User: The target is a eukaryotic AAA ATPase AAA+ lid domain-containing protein, possibly just one domain of it: MNSFSNLEIPLPNEQARLDILKIHAAPIAKRGDIDYEAIVKLSDGFNGADMRNVCTEAGMFAIRVERDYVQEDDFSKAVRKVAESKKLESKLDYKAQGNS

The starting design is a 71-residue minibinder: DPEEFFNAVEEIFLKITKIFIKLRRLAKKDEKAYEIVRSAAKLFFAAYEAMQAARMESRRQQRLAKKGQNQ

A model of the two together, with the target as the first chain:
């Protein structure tokens, strides 16, 4: 069990997730202050690709309503959407392993 | 690896998302340019949703393959 965790890339810690989020969010036009630390606190268990996808989803919320900027609420909805998707996949994986 | 493929596709979608936000900003002053960007953004959003659905279907197939092994 423990040796398998050494064979995988470790999940990013809170500071690494903050750095990843800021890198991907930096080139996106923004309005208002975005509390990235608050967003990161909702991202427990996210890998780097998940953090990138938070930025994509935030952008999609803005595009959907024809805005030319993202704002705090876009990121809040985005991180919650990604978290719910990961939670569902975990539940479905548990069922697929024979606990159905 | 389906997950590696979908991660690569999602990275491209992030790049295009950034482009669309910029294009809306540039097209604000020109009604015809704005409508072109609006129409293209609708197709892009539909493509993003189709990609997400395909990813979910790929995961469903992977789960079915695992369950079939544990009969």
């Amino acid at each position: 069990m423990n040796s398998f965790s050494n064979l995988e890339i470790p999940l990013p810690n809170e500071q690494a997730r903050l750095d990843i989020l800021k890198i991907h969010a930096a080139p996106i036009a923004k309005r208002g202050d975005i509390d990235y630390e608050a967003i990161v606190k909702l991202s427990d268990g996210f890998n780097g690709a998940d953090m990138r996808n938070v930025c994509t989803e935030a952008g999609m919320f803005a595009i959907r309503v024809e805005r030319d900027y993202v704002q705090e609420d876009d990121f809040s909805k985005a991180v919650r959407k990604v978290a719910e998707s990961k939670k569902l996949e975990s539940k479905l994986d548990y069922k697929a392993q024979g606990n159905s | 690896d389906p997950e590696e493929f979908f991660n690569a596709v999602e990275e491209i979608f992030l790049k295009i998302t950034k482009i669309f936000i910029k294009l809306r900003r540039l097209a604000k002053k020109d009604e015809k340019a704005y409508e072109i960007v609006r129409s293209a953004a609708k197709l892009f959003f539909a493509a993003y949703e189709a990609m997400q659905a395909a990813r979910m279907e790929s995961r469903r197939q992977q789960r079915l393959a695992k369950k079939g092994q544990n009969q």

Where do they meet?

Reply: Two binder helices lie against a largely helical site. The target offers a nonpolar patch around Met60 and Ile63, bordered by charged residues such as Arg52, Glu57, Arg64, Glu66 and Asp68, with a further contact area around Glu89. None of these binders has been made or tested, so all structures and binding effects are predictions.

User: Each candidate carries a replacement in the baseline, the best binder so far. Would threonine 17 to isoleucine be a gain or a loss for binding?

Reply: A predicted gain, and this becomes the baseline. On the binder's first helix, Thr17 rests against target Gly59 and Ile63. Ile17 keeps both and also reaches target Thr56 and Met60, so trading a hydroxyl for more hydrocarbon seems to suit this patch. Elsewhere, binder Glu10 gains contacts with target Asn53 and Thr56, while binder Lys18 leaves target Ile28.

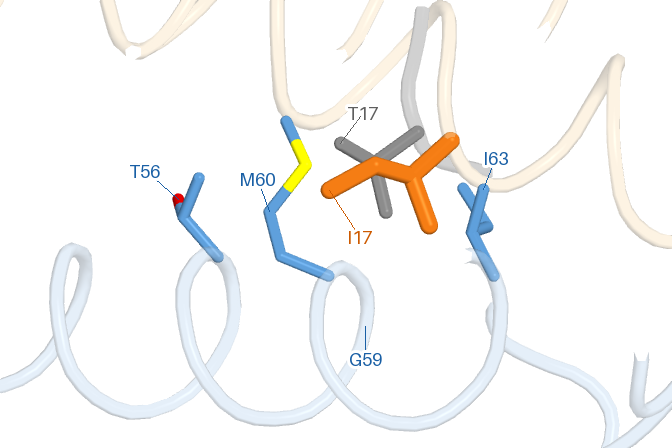
Threonine 17 to isoleucine, with the old side chain gray, the new one orange, and target Thr56, Gly59, Met60 and Ile63 blue. Each close-up shows one of several predicted models, with close polar atoms joined by dashes; some don't hold up in repeat predictions, and the text doesn't count them.

User: Is arginine 59 to tyrosine predicted to improve on the baseline?

Reply: No, it is a large predicted step backward. Arg59, on the binder's second helix, only grazes target Glu89. The tyrosine lies against target Glu89 and Asp93, hydrogen bonding to the latter. However, binder Asn7 and Glu10 lose their hydrogen bonds to target Arg52 and Asn53, which may outweigh the new contacts.

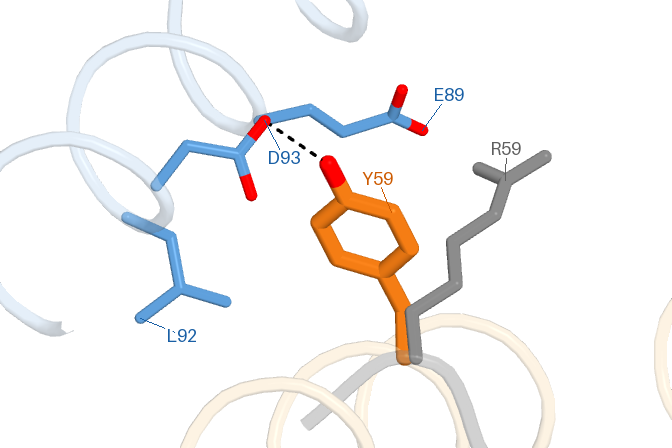
Arginine 59 to tyrosine, with target Glu89, Leu92 and Asp93.

User: Gain, loss or no change from arginine 24 to phenylalanine?

Reply: A computed gain, so Phe24 joins Ile17 in the baseline. Arg24, on the binder's first helix, touches the target's loop residues Glu66 and Asp68 and hydrogen bonds to the backbone of target Ile63. The ring keeps the loop contacts and gives up the bond. The contacts alone do not explain the improvement.

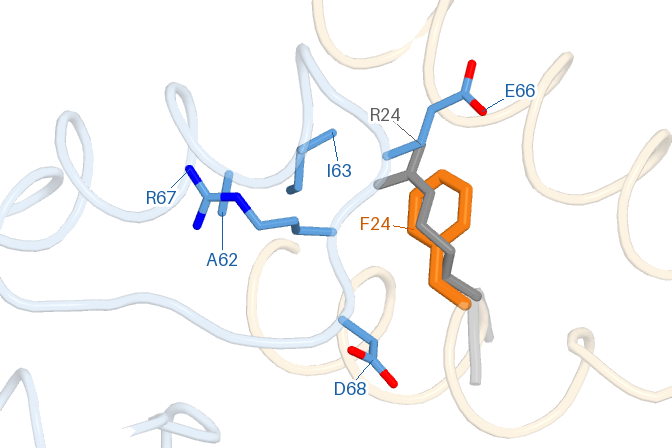
Arginine 24 to phenylalanine, with target Ile63, Glu66, Arg67 and Asp68.

User: For arginine 55 to lysine, is it true, as my colleague thinks, that the candidate binds more poorly than the baseline?

Reply: No, predicted binding is comparable, and the baseline stays. Arg55, on the binder's second helix, has no lasting contact with the target, and lysine merely brushes target Asn53. Keeping the positive charge at such a peripheral position probably changes little.

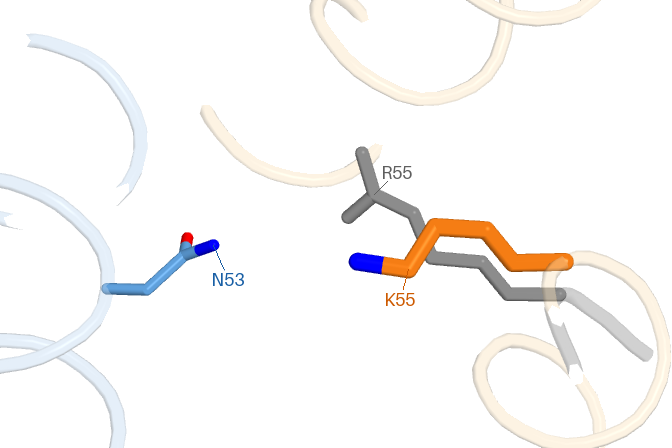
Arginine 55 to lysine, with target Asn53.

User: Verdict on tyrosine 48 to glutamate?

Reply: Strongly detrimental in the prediction. From the binder's second helix, Tyr48 lies across target Thr56, Glu57 and Met60 and hydrogen bonds to Glu57. Glutamate retains only the Met60 packing and brings a negative charge close to target Glu57, which probably repels it. Binder Glu10 also loses contacts with target Asn53 and Thr56.

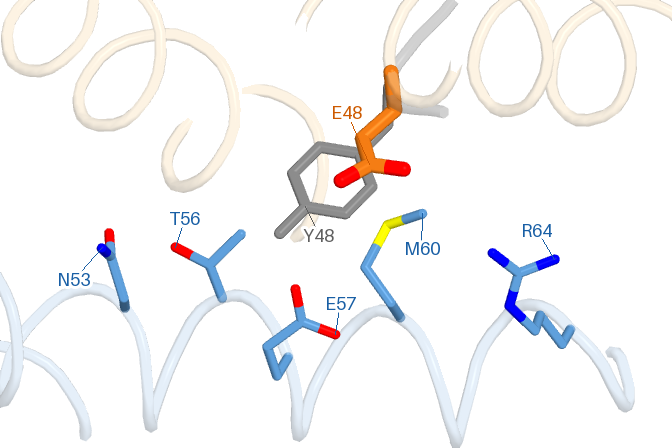
Tyrosine 48 to glutamate, with target Thr56, Glu57 and Met60.

User: Would arginine 63 to valine be a gain or a loss?

Reply: A predicted loss. Late in the binder's second helix, Arg63 forms a salt bridge with target Glu89 and lies along target Leu92 and Ala96. Valine touches target Asp93 and Ala96 but has no charge to sustain the bridge, a likely reason for the decline.

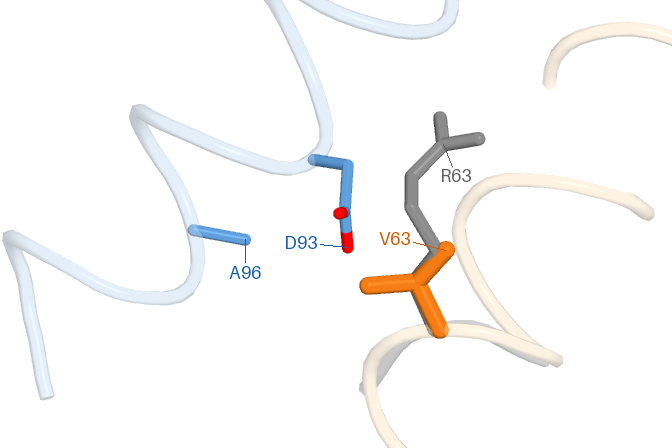
Arginine 63 to valine, with the old binder overlaid on the new pose beside target Asp93 and Ala96.

User: Is leucine 14 to methionine expected to be an improvement on the baseline?

Reply: No, the prediction is a step backward. Leu14, on the binder's first helix, nestles against target His24, Arg52 and Cys55. Methionine keeps Cys55 but exchanges the others for target Ile28 and Thr56, and the backbone hydrogen bond between binder Asn7 and target Arg52 disappears. Both side chains are nonpolar, so leucine's branched shape may be what matters.

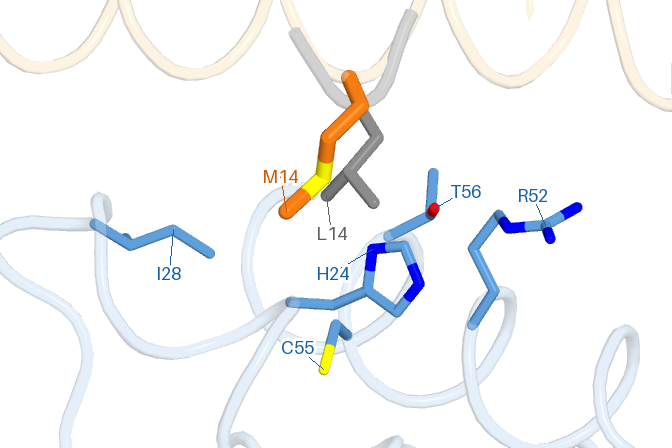
Leucine 14 to methionine, with target His24, Ile28, Arg52, Cys55 and Thr56.

User: Gain, loss or no change from tyrosine 48 to leucine?

Reply: A large computed loss. Leucine still meets target Met60, but lacks the tyrosine's contact with target Thr56 and its packing and hydrogen bond with target Glu57. No like charge is involved this time, which suggests that losing the ring and its hydroxyl is costly in itself.

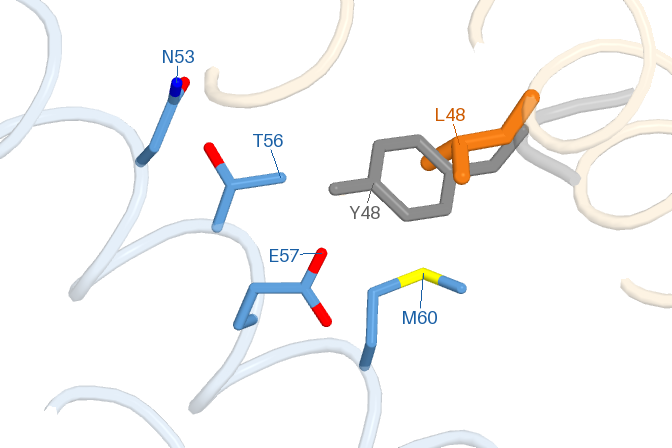
Tyrosine 48 to leucine, with target Asn53, Thr56, Glu57 and Met60.

User: Take isoleucine 17 to valine. Is my colleague right to expect poorer binding than the baseline's?

Reply: No, modelled binding is comparable, and Ile17 stays in the binder. Valine, one carbon smaller, no longer reaches target Thr56 but still covers target Gly59, Met60 and Ile63. Since valine is about the size of the original threonine, nonpolar character seems to count for more here than length.

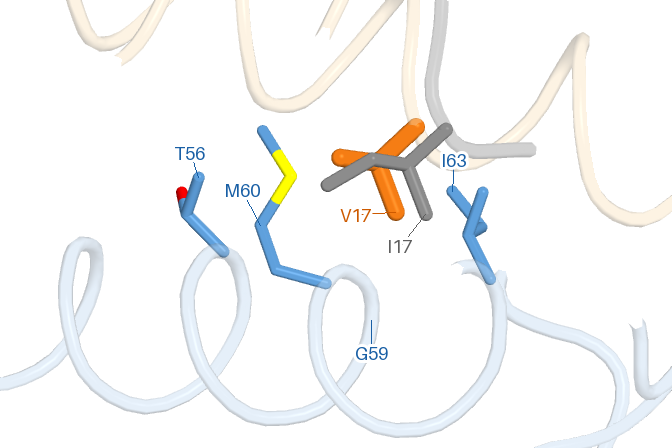
Isoleucine 17 to valine, with target Thr56, Gly59, Met60 and Ile63.

User: Verdict on arginine 63 to phenylalanine?

Reply: Predicted to be strongly detrimental. The ring settles against target Leu92 and Asp93, giving up the arginine's salt bridge to target Glu89 and its contact with Ala96. Binder Phe44 also parts from target Ile63. Aromatic bulk apparently cannot substitute for a positive charge beside these acidic residues.

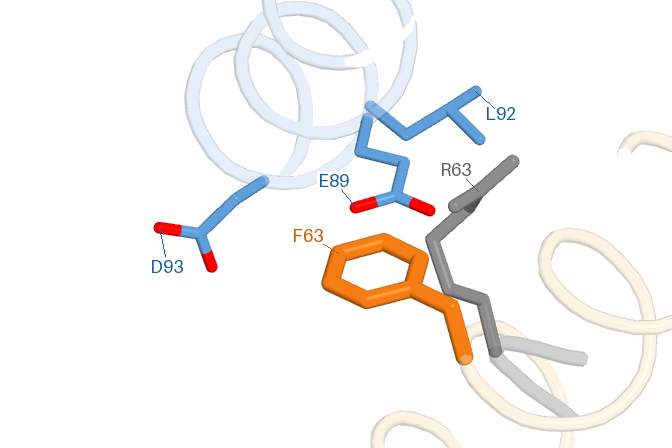
Arginine 63 to phenylalanine, with the old binder overlaid on the new pose beside target Glu89, Leu92 and Asp93.

User: Would leucine 14 to proline be a gain or a loss?

Reply: A large predicted loss. Of the leucine's target partners, His24, Arg52 and Cys55, proline keeps only Arg52, and nearby binder Asn7 and Glu10 lose contacts too. Proline lacks the backbone hydrogen that helical bonding requires, so it may also distort the binder's first helix.

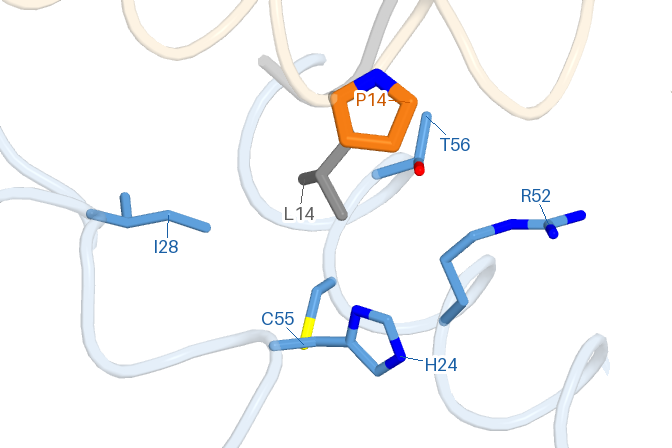
Leucine 14 to proline, with target His24, Arg52 and Cys55.

User: Does phenylalanine 24 to aspartate improve on the baseline?

Reply: No, it is computed to be a large step backward. Binder Phe24 leans on target Glu66 and Asp68, whereas aspartate reaches only Asp68. A short, negative side chain is probably a poor partner for this acidic loop. Binder Glu10 also loses contacts with target Asn53 and Thr56.

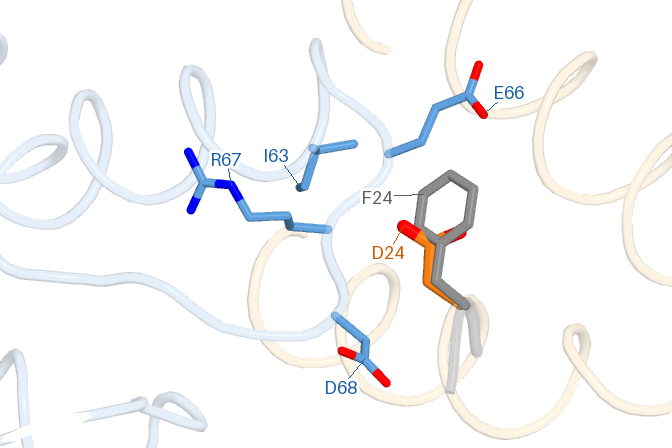
Phenylalanine 24 to aspartate, with target Ile63, Glu66, Arg67 and Asp68.

User: Gain, loss or no change from tyrosine 48 to asparagine?

Reply: A predicted loss, and a large one. Asparagine preserves the hydrogen bond to target Glu57 and the contact with Met60, but not the tyrosine's packing against target Thr56 and Glu57. Farther off, binder Arg63 lifts away from target Leu92 and Ala96. The hydrogen bond seems insufficient without the broad ring, which glutamate and leucine also lack.

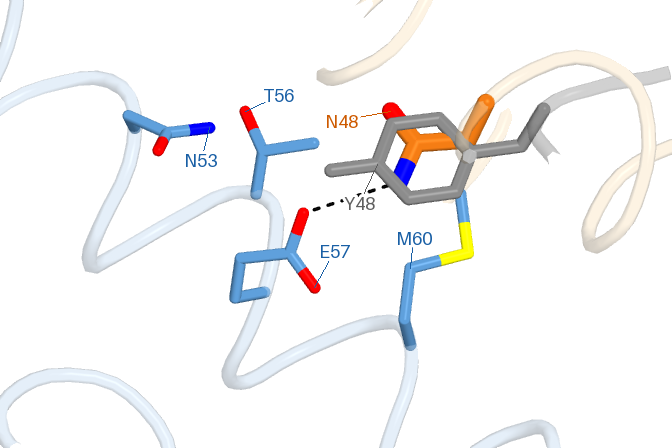
Tyrosine 48 to asparagine, with target Asn53, Thr56, Glu57 and Met60.

User: With glutamate 10 to tyrosine, my colleague expects poorer binding than the baseline's. Is that so?

Reply: Yes, the prediction agrees with your colleague. Glu10, on the binder's first helix, makes a salt bridge with target Arg52 and hydrogen bonds to target Asn53 and Thr56. Tyrosine simply rests against Asn53. Binder Glu11 picks up a salt bridge to target Arg52, but that apparently does not make up for the lost polar network.

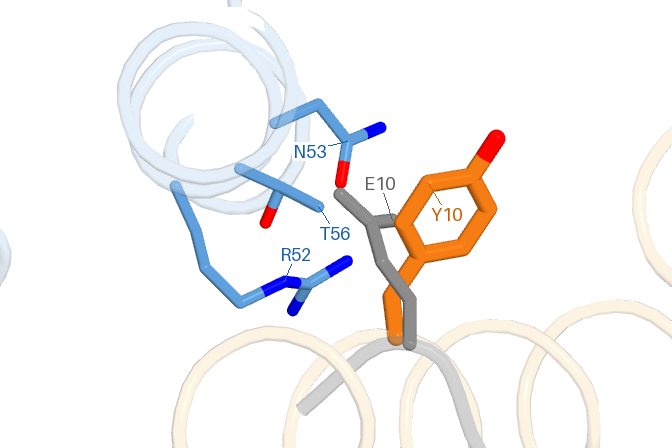
Glutamate 10 to tyrosine, with target Arg52, Asn53 and Thr56.

User: Verdict on glutamate 10 to leucine?

Reply: Detrimental, as modelled. Leucine only skims target Arg52, Asn53 and Thr56, and its side chain can form neither the glutamate's salt bridge nor its hydrogen bonds. Together with the tyrosine result, this suggests that the polar patch prefers a carboxylate to uncharged bulk.

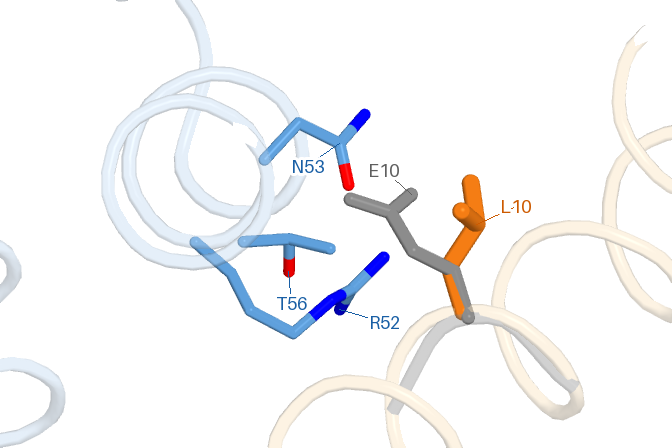
Glutamate 10 to leucine, with target Arg52, Asn53 and Thr56.

User: Would arginine 63 to alanine be a gain or a loss?

Reply: A computed loss. Alanine hardly reaches target Leu92, Asp93 and Ala96, so both the arginine's packing and its salt bridge to target Glu89 go. Alanine, valine and phenylalanine all lose that bridge, making it a plausible common cause, though the contacts leave unclear why phenylalanine fares worst.

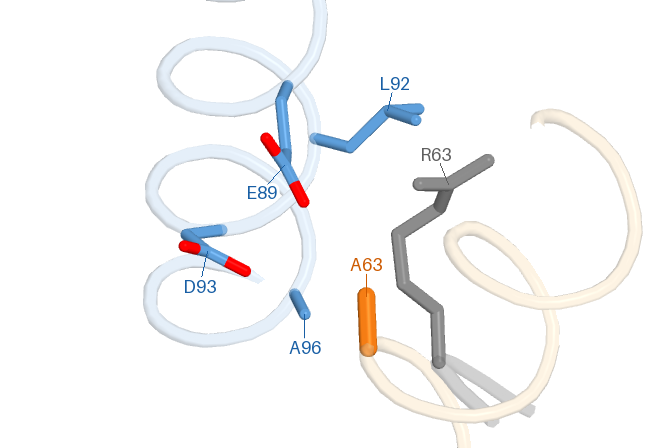
Arginine 63 to alanine, with target Glu89, Leu92, Asp93 and Ala96.

User: Is phenylalanine 44 to tryptophan predicted to improve on the baseline?

Reply: No, it is a predicted step backward. Either ring, projecting from the binder's second helix, meets target Met60 and Ile63. With tryptophan, however, binder Ile17 loses its contacts with those same residues, although binder Phe13 and Phe24 gain some. The larger ring may crowd a well-placed neighbour off the patch.

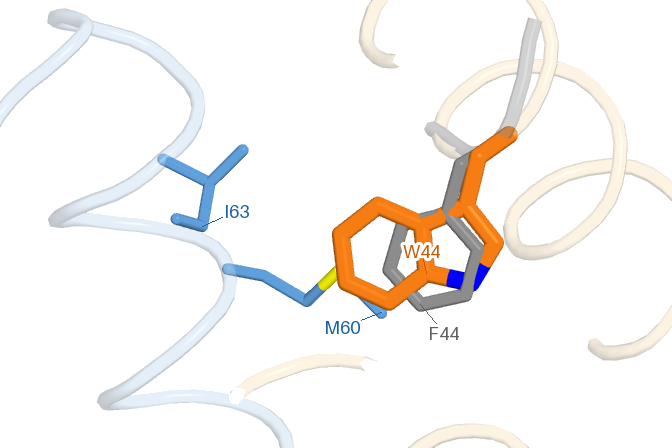
Phenylalanine 44 to tryptophan, with target Met60 and Ile63.

User: Gain, loss or no change from phenylalanine 45 to isoleucine?

Reply: A predicted gain, and it is carried forward. Phe45, on the binder's second helix, contacts target Met60 and Arg64. Isoleucine keeps both and adds target Ile63, while binder Glu49 regains the salt bridge to target Arg64 seen in the starting design. The smaller, branched side chain may fit more closely and leave room for that pairing.

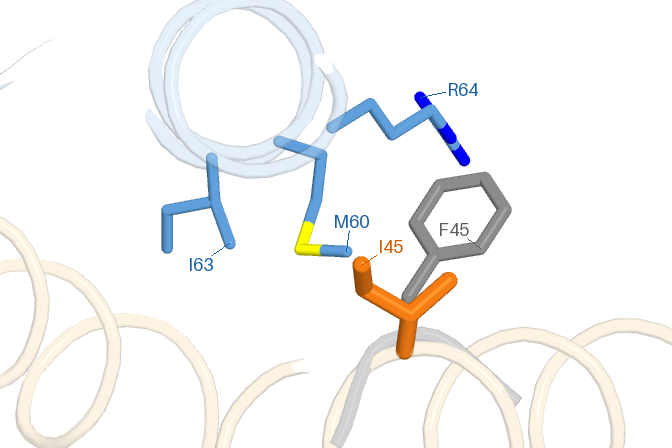
Phenylalanine 45 to isoleucine, with target Met60, Ile63 and Arg64.

User: Which candidate is best overall?

Reply: The one combining threonine 17 to isoleucine, arginine 24 to phenylalanine and phenylalanine 45 to isoleucine: DPEEFFNAVEEIFLKIIKIFIKLFRLAKKDEKAYEIVRSAAKLFIAAYEAMQAARMESRRQQRLAKKGQNQ

It is predicted to be far better than the starting design, and its interface is modelled with confidence.

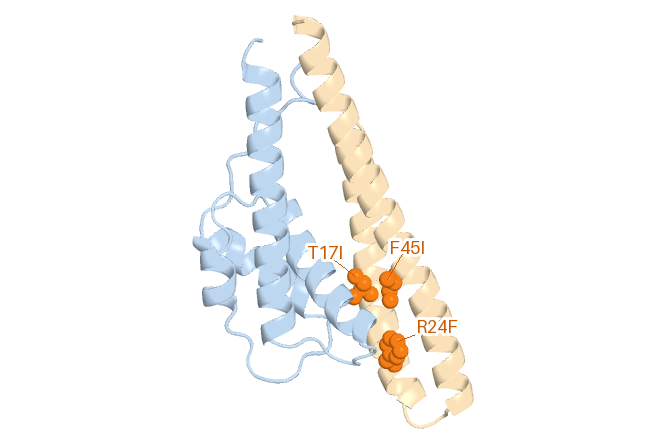
The whole final complex, with the target pale blue, the binder pale orange, and the side chains that differ from the start as orange spheres.

User: What does this target want from a binder?

Reply: The predictions favor well-fitted nonpolar side chains over target Met60 and Ile63: isoleucine or valine at binder position 17, phenylalanine at 44 and isoleucine at 45. Around these, they favor binder Leu14 against target His24, Arg52 and Cys55, and binder Phe24 against the target's acidic loop. Binder Tyr48, which supplies both a broad ring and a hydrogen bond to target Glu57, looks especially sensitive, since every replacement tried there is far worse.

They also favor complementary charges at the edges, with binder Glu10 facing target Arg52 and binder Arg63 facing target Glu89. Binder position 55 accepts arginine or lysine, while 59 does much better with arginine than tyrosine, despite the tyrosine's extra contacts.

In the binder, the predictions argue against acidic side chains at 24 or 48, smaller substitutes for Tyr48, uncharged residues at 10 or 63, tryptophan at 44, and methionine or especially proline at 14.